# Antibody Fv changes against a TonB C-terminal domain-containing protein

The target is a TonB C-terminal domain-containing protein from unclassified Candidatus Hydrogenedentes.

Target sequence: MARTPVRAERSEAKIVERLPTELDVWGSLVQRKVERLWVVPGGIALDAEETTAEVSFVVDRDGNLVGDPIIIKHASDLRLGESGLRAILLAAPFPPLPESFARSQQRVVYGFSLHR

Starting Fv, numbered sequentially along each chain: VH: QVQLVQSGGEVKKPGASVKVSCKASGYPFLNFGISWVRQAPGQGLEWMGWINPYSGSTNYEQKFQGRVTMTTDTSTGTAYMELRSLTSDDTAVYYCARWLILGSSSSTSSIMTVWGQGTTVTVSS VL: DIQLTQSPDSLAVSLGERATINCKSSQSLFNSDFKLNILAWYQQKPGQPPKLLIYWASKRRSGVPDRFSGSGSGTDFTLTISSLQAEDVAVYYCQQSLSSPPTFGGGTKVDIK

Structure prediction before any mutation:
């Protein structure tokens, strides 16, 4: 039985942990950059128990990663999380945090999902 | 803070075994591979093998097949490397190192981002 | 096994000057699926573990100073320190992980002239 190829409308990469409201525009810019760089792995079974992976990372005021990104939630196929982590590494550095933002760093949790 | 802390140095006689521990903290232990790398005095780096803590799968460099066992204890977040039938050629500093990316379909995508402080093993008669 | 040959074996560079370290691979390190060269650079100071500087040939790890850069593709790779600082005195290793087993270059010792 052939598996359905993954397509853009059947795949989703988005920030899944709510950001402070003053980072809404920044979050949109981050999502645009990551989506452009995400190479969705082919051949992943869409009937698997878990088709979402989550990656956590921290960004400083200049948009640089602080430490390494961390896969915090597995999908059933480990290639999904790997692909997401690779996209985040390629997307760094991110746009700088707004100057008005009070904190020096921001945690982001990014979800990478495949759906039928 | 991501850390790998290794057990202390050991002095062994030829024919003995050594088991080095590597305690991980600051990250989800099951989500990253761990490699073991050694460095003889005045020499370069030599990869020994790796373990996937999620699956328990291992891959050993050919020269260590049959002499090395890599394991993990997921309840404590600790990796172990046991090297048996020691000779003086096994005198080295032994490092554990965490991967950048886990679960590549190609095992060759492993890149070692976080290293333990090293464990000196001295084998002398 | 893929062999990595580093040159030079040692290098003395004046503070603030450019240091250039080469790594040549016996086989191409290009992964066509991801369009990446699977080569890393490590810095090791005496009595310390190696520290990752560069991966995928040219991607600088977070926290690594801008003066470190990696370049090259296929079989020929270069680590450049654009303005050598005192804390950059170390041995530098290249490492491939395209093919098992991962292998390291022999190292390049960098000193201040």
């Amino acid at each position: 039985m052939a598996r359905t190829p993954v397509r853009a409308e059947r795949s989703e990469a988005k920030i899944v942990e709510r950001l402070p409201t003053e980072l809404d525009v920044w979050g949109s810019l981050v999502q645009r950059k990551v989506e452009r760089l995400w190479v969705v792995p082919g051949g992943i079974a869409l009937d698997a128990e878990e088709t979402t992976a989550e990656v956590s990372f921290v960004v400083d005021r200049d948009g640089n990663l602080v430490g390494d990104p961390i896969i915090i939630k597995h999908a059933s196929d480990l290639r999904l999380g790997e692909s997401g982590l690779r996209a985040i590494l390629l997307a760094a550095p991110f746009p700088p945090l707004p100057e008005s933002f009070a904190r020096s760093q921001q945690r982001v949790v990014y979800g990478f999902s495949l759906h039928r | 803070q991501v850390q790998l802390v290794q057990s202390g140095g050991e002095v062994k006689k030829p024919g003995a075994s050594v088991k080095v521990s590597c305690k991980a903290s600051g990250y989800p232990f099951l989500n990253f591979g761990i490699s073991w790398v050694r460095q003889a005095p005045g020499q370069g780096l030599e990869w020994m093998g790796w373990i996937n803590p999620y699956s328990g799968s291992t891959n050993y460099e050919q020269k260590f097949q049959g002499r090395v066992t890599m394991t993990t204890d997921t309840s404590t977040g600790t990796a172990y490397m046991e090297l048996r039938s020691l000779t003086s050629d096994d005198t080295a500093v032994y490092y554990c190192a965490r991967w950048l990316i886990l679960g590549s379909s190609s095992s060759t995508s492993s890149i070692m981002t976080v290293w333990g402080q090293g464990t000196t093993v001295t084998v002398s008669s | 096994d893929i062999q990595l040959t580093q040159s030079p074996d040692s290098l003395a560079v004046s503070l603030g000057e450019r240091a250039t370290i080469n790594c040549k691979s016996s086989q191409s390190l290009f992964n066509s699926d991801f369009k990446l060269n699977i080569l890393a650079w490590y810095q090791q100071k005496p009595g310390q573990p190696p520290k990752l500087l560069i991966y995928w040939a040219s991607k600088r790890r977070s926290g690594v100073p801008d003066r470190f850069s990696g370049s090259g593709s296929g079989t020929d790779f270069t680590l450049t320190i654009s303005s050598l600082q005192a804390e950059d005195v170390a041995v530098y290793y290249c490492q491939q992980s395209l093919s098992s087993p991962p292998t390291f270059g022999g190292g390049t010792k960098v000193d201040i002239k």

All structures and binding effects below are computed predictions, and none has been measured.

## Design 1

Changing heavy tyrosine 54 to serine and heavy leucine 100 to isoleucine improves predicted binding. Heavy Ser54 gives up the tyrosine's contact with target Leu78. In CDR-H3, position 100 moves from target Leu89 to Asp68 and Leu85 as the pose shifts. Isoleucine branches nearer the backbone and may seat the loop better, though neither change is tested alone. This becomes the parent sequence.

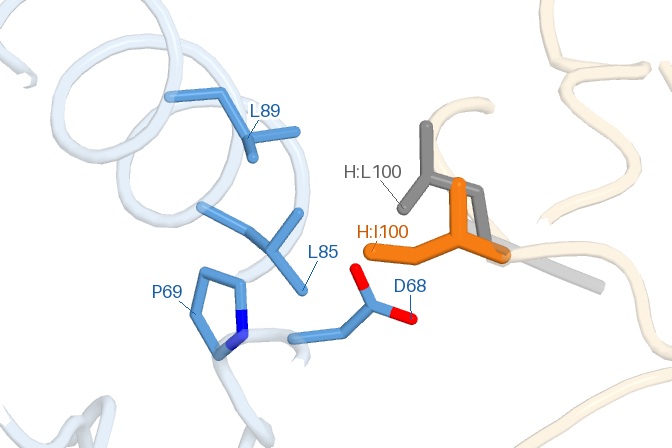
Heavy leucine 100 (gray) to isoleucine (orange), with target Asp68, Leu85 and Leu89 in blue. Only one of the repeated predictions is pictured each time, with dashes for its possible hydrogen bonds; the discussion ignores those that don't recur across predictions.

## Design 2

Heavy asparagine 31 to isoleucine, arginine 98 to histidine and isoleucine 101 to serine, plus light phenylalanine 34 to tryptophan, greatly reduce predicted binding. No reliable pose emerges. In the parent sequence, heavy Arg98 forms a salt bridge with target Asp68, and heavy Asn31 hydrogen-bonds to the target Ile71 backbone. A mostly neutral histidine and a nonpolar isoleucine probably preserve neither.

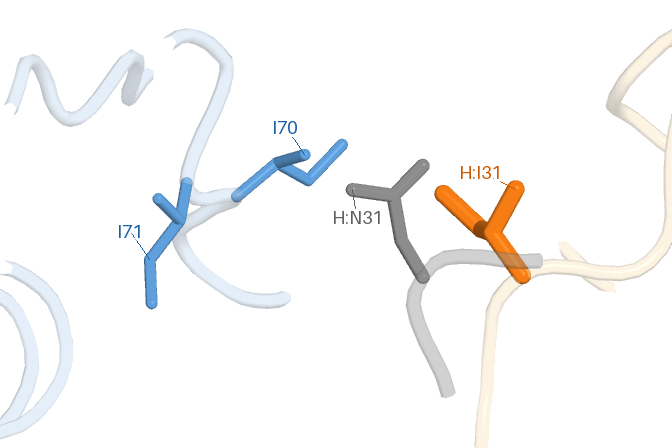
Heavy asparagine 31 to isoleucine, overlaid on the parent pose beside target Ile70 and Ile71.

## Design 3

With heavy isoleucine 100 to leucine and light aspartate 33 to phenylalanine, the modelled interaction gets much weaker. Heavy Leu100 returns to target Leu89, while light Phe33 reaches target Pro41 and Arg79. The pose shifts, and heavy Leu102 loses its contacts with target Leu85 and Arg86. The new aromatic packing apparently does not compensate.

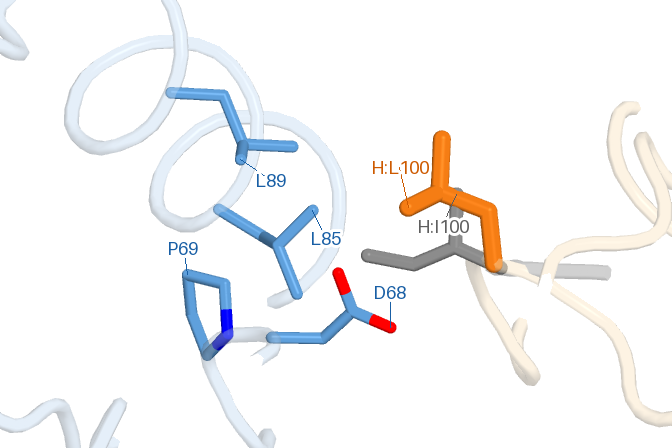
Heavy isoleucine 100 to leucine, with target Asp68, Leu85 and Leu89.

## Design 4

Heavy phenylalanine 32 to tyrosine and threonine 113 to asparagine give a design predicted to bind worse. Heavy Tyr32 trades packing against target Asp68 and Ile70 for a hydrogen bond to the Ile71 backbone. Heavy Asn113 still hydrogen-bonds to target Asp68, but the Fv shifts and loses the heavy Arg98 salt bridge, a plausible cost.

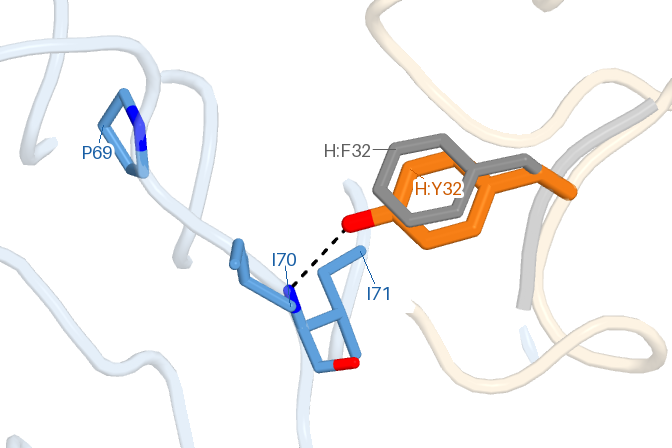
Heavy phenylalanine 32 to tyrosine near target Ile70 and Ile71, with the parent overlaid on the new pose.

## Design 5

Heavy proline 28 to alanine, phenylalanine 32 to arginine and arginine 98 to tryptophan, with light phenylalanine 34 to tyrosine, reduce predicted binding. Heavy positions 28 and 32 stop covering target Ile70, and heavy Trp98 cannot replace the salt bridge to target Asp68. These losses likely outweigh heavy Arg32's hydrogen bond to the target Pro69 backbone. Light Tyr34 stays against target Arg86.

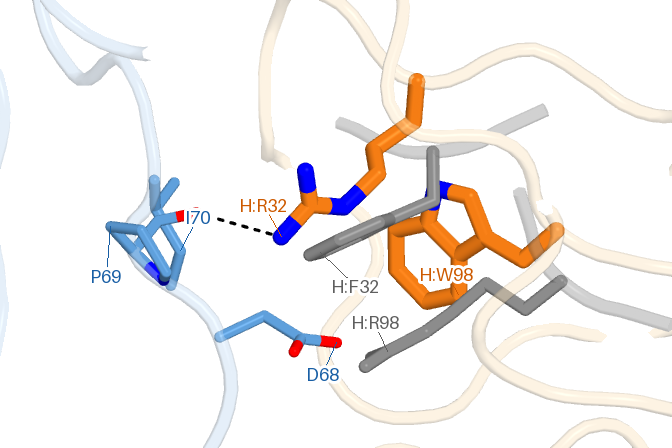
Heavy phenylalanine 32 to arginine and arginine 98 to tryptophan, with target Asp68, Pro69 and Ile70.

## Design 6

Combining heavy phenylalanine 32 to arginine, leucine 102 to asparagine and threonine 113 to serine with light lysine 59 to tyrosine sharply reduces predicted binding. The Fv cannot be placed with confidence. In the parent sequence, heavy Phe32 and Leu102 cover target Ile70, Leu85 and Leu89, which probably suit polar replacements poorly. Light Lys59's hydrogen bonds to the target backbone may also go.

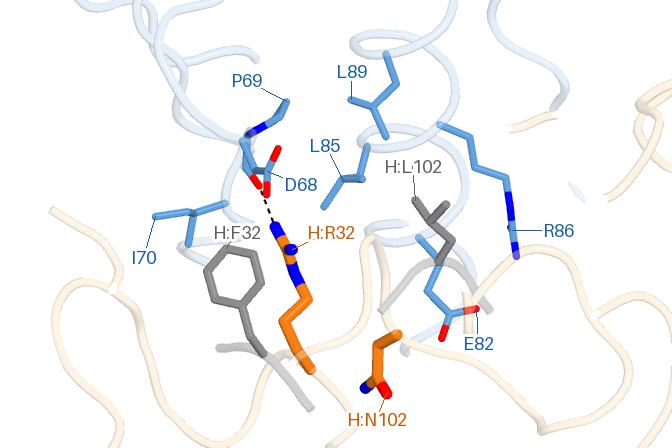
Heavy leucine 102 to asparagine and phenylalanine 32 to arginine, with target Ile70, Leu85 and Leu89.

## Design 7

The modelled interaction gets weaker with heavy asparagine 31 to aspartate, isoleucine 100 to leucine, glycine 103 to serine and serine 107 to glycine. Heavy Asp31 loses the hydrogen bond to target Ile71, heavy Phe32 leaves target Asp68 and Ile70, and heavy Leu100 again settles on target Leu89. Heavy positions 103 and 107 make little or no contact either way, so a loosened CDR-H1 is one possible cause.

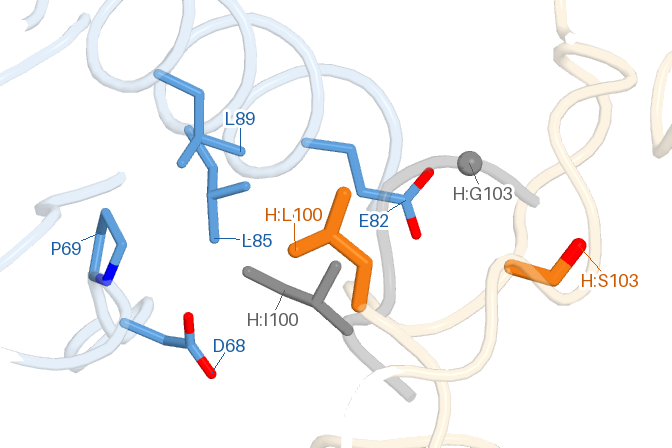
Heavy isoleucine 100 to leucine and glycine 103 to serine, with target Glu82, Leu85 and Leu89.

## Design 8

With heavy arginine 98 to serine and leucine 102 to asparagine, plus light leucine 36 to tyrosine and serine 62 to asparagine, the Fv is predicted to bind far worse. Its pose is too uncertain to read. Serine cannot supply the charge that pairs with target Asp68, and replacing both leucines may disturb packing on target Leu85, Leu89 and Leu90.

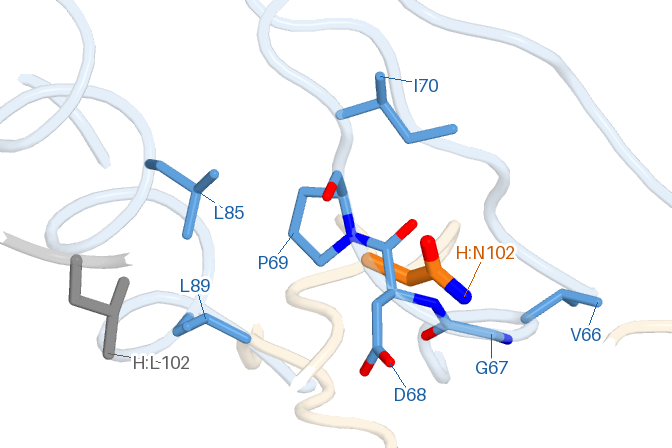
Heavy leucine 102 to asparagine, overlaid on the parent pose with target Asp68, Leu85 and Leu89.

## Design 9

Light arginine 61 to lysine and serine 62 to glutamine, both in CDR-L2, reduce predicted binding. Light Lys61 keeps the salt bridge to target Asp68. Light Gln62 rests against target Asn64 instead of hydrogen-bonding to the Leu65 backbone. Either that lost bond or lysine's different geometry could be responsible.

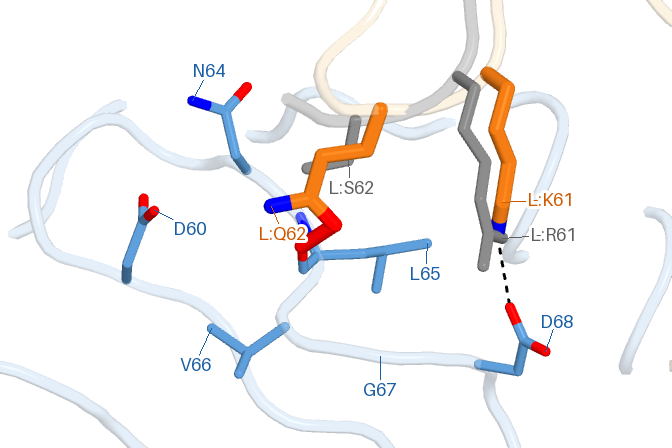
Light serine 62 to glutamine and arginine 61 to lysine, with target Asn64, Leu65 and Asp68.

## Design 10

With heavy asparagine 31 to lysine and glycine 103 to asparagine, plus light phenylalanine 34 to threonine and leucine 98 to tyrosine, the modelled interaction gets stronger. The changed residues explain little. Heavy Lys31 keeps target Ile70 but loses the Ile71 hydrogen bond, light Thr34 keeps target Arg86, and the other two hardly engage.

The benefit may be indirect: heavy Ile100 moves to target Leu89, heavy Ile101 takes over target Leu85, and light Lys59 adds a hydrogen bond to the target Leu89 backbone, although heavy Leu102 loses contacts. All four changes join the parent sequence.

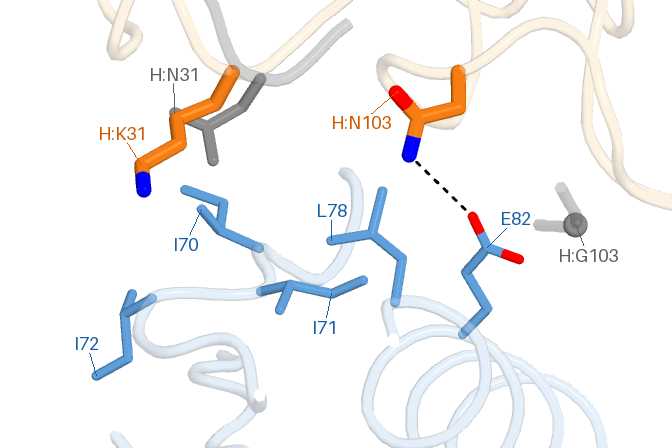
Heavy asparagine 31 to lysine and glycine 103 to asparagine, with target Ile70, Leu78 and Glu82.

## Design 11

After heavy serine 106 to aspartate and light tyrosine 55 to glutamate, predicted binding is reduced. Heavy position 106 makes no lasting contact, and light framework position 55 only grazes target Leu89 before and after. However, heavy Ile100 and light Lys59 both lose hold of that leucine, suggesting that a nearby carboxylate unsettles this hydrophobic patch.

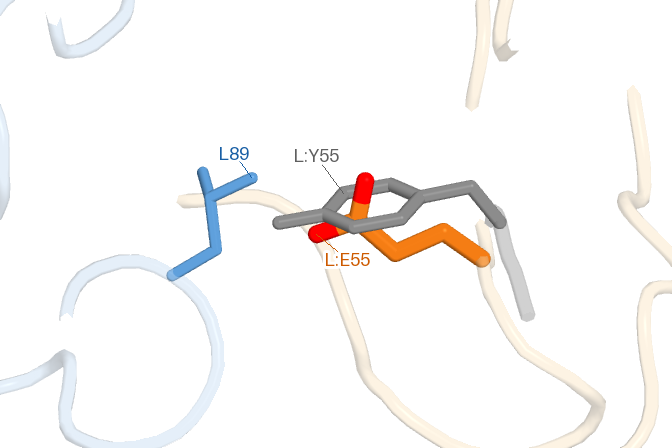
Light tyrosine 55 to glutamate, beside target Leu89.

## Design 12

Heavy isoleucine 100 to lysine and isoleucine 101 to valine make the modelled interaction much weaker, and no dependable pose remains. The two isoleucines sit on target Leu89 and Leu85 in the parent sequence. Burying a charge there is probably costly, though the shorter valine may contribute.

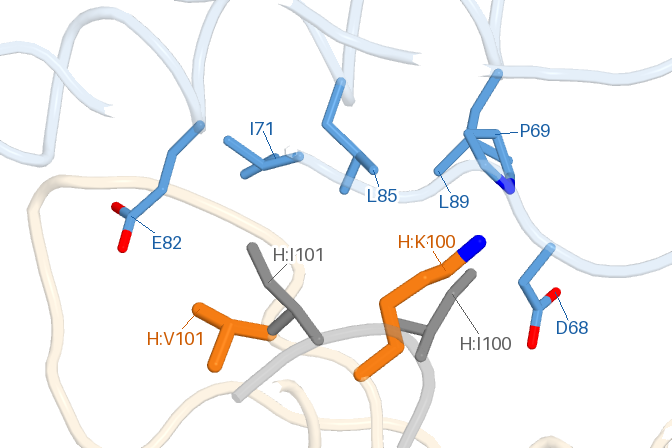
Heavy isoleucine 100 to lysine and isoleucine 101 to valine, overlaid on the parent pose near target Leu85 and Leu89.

## Design 13

Heavy proline 28 to phenylalanine and threonine 108 to phenylalanine, with light tryptophan 56 to aspartate and serine 62 to asparagine, greatly reduce predicted binding. Light Asp56 forms a salt bridge with target Arg86 but gives up the tryptophan's packing across Arg86, Leu89 and Leu90. In the shifted pose, both phenylalanines and light Asn62 find new partners, seemingly too little to replace that broad ring.

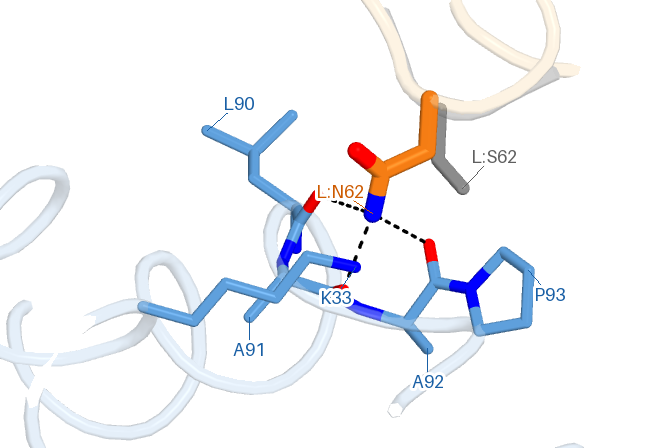
Light serine 62 to asparagine near target Leu90, Ala91 and Ala92, with the parent overlaid on the new pose.

## Design 14

Carrying heavy proline 28 to methionine and serine 107 to tyrosine, plus light leucine 36 to tyrosine and tryptophan 56 to threonine, the Fv is predicted to bind much worse. Without a trustworthy pose, the cause is uncertain. Losing light Trp56 is again a suspect, since threonine is too small to cover the same helical surface.

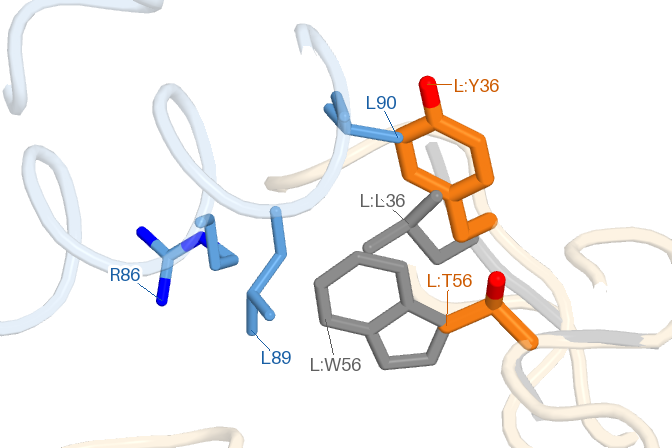
Light tryptophan 56 to threonine and leucine 36 to tyrosine, overlaid on the parent pose with target Arg86, Leu89 and Leu90.

## What the predictions favor

Design 10 has the best predicted binding. It differs from the start by heavy Lys31, Ser54, Ile100 and Asn103, and light Thr34 and Tyr98.

Its sequence: VH: QVQLVQSGGEVKKPGASVKVSCKASGYPFLKFGISWVRQAPGQGLEWMGWINPSSGSTNYEQKFQGRVTMTTDTSTGTAYMELRSLTSDDTAVYYCARWIILNSSSSTSSIMTVWGQGTTVTVSS VL: DIQLTQSPDSLAVSLGERATINCKSSQSLFNSDTKLNILAWYQQKPGQPPKLLIYWASKRRSGVPDRFSGSGSGTDFTLTISSLQAEDVAVYYCQQSYSSPPTFGGGTKVDIK

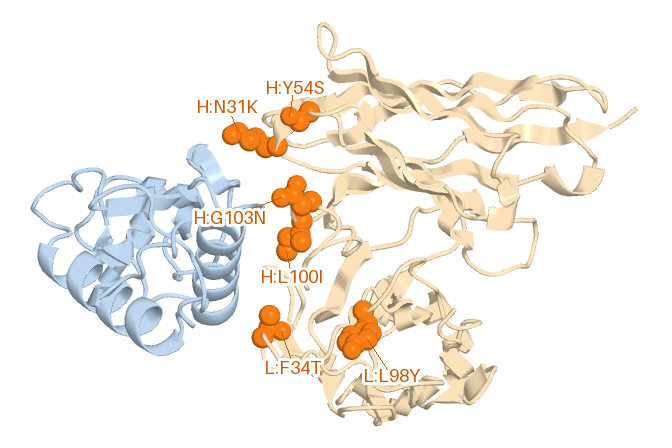
The final complex, with the target pale blue, the Fv pale orange and the changed side chains as orange spheres.

The predictions favor hydrophobic cover for the target's helical Leu85, Leu89 and Leu90, supplied by heavy Ile100 and Ile101 and light Trp56. Heavy Pro28, Lys31 and Phe32 pack against target Ile70 on a strand. Light position 34 can meet target Arg86 without an aromatic ring.

The target's loops appear to want polar partners. Target Asp68 pairs with heavy Arg98 and light Arg61 and takes a hydrogen bond from heavy Thr113, while light Lys59 and the small light Ser62 hydrogen-bond to the target backbone.

Because every design combines changes, these preferences are inferences. The predictions argue against removing the arginines at target Asp68, shrinking light Trp56, making heavy positions 32 or 102 more polar, or putting a charge at heavy 100 or light 55.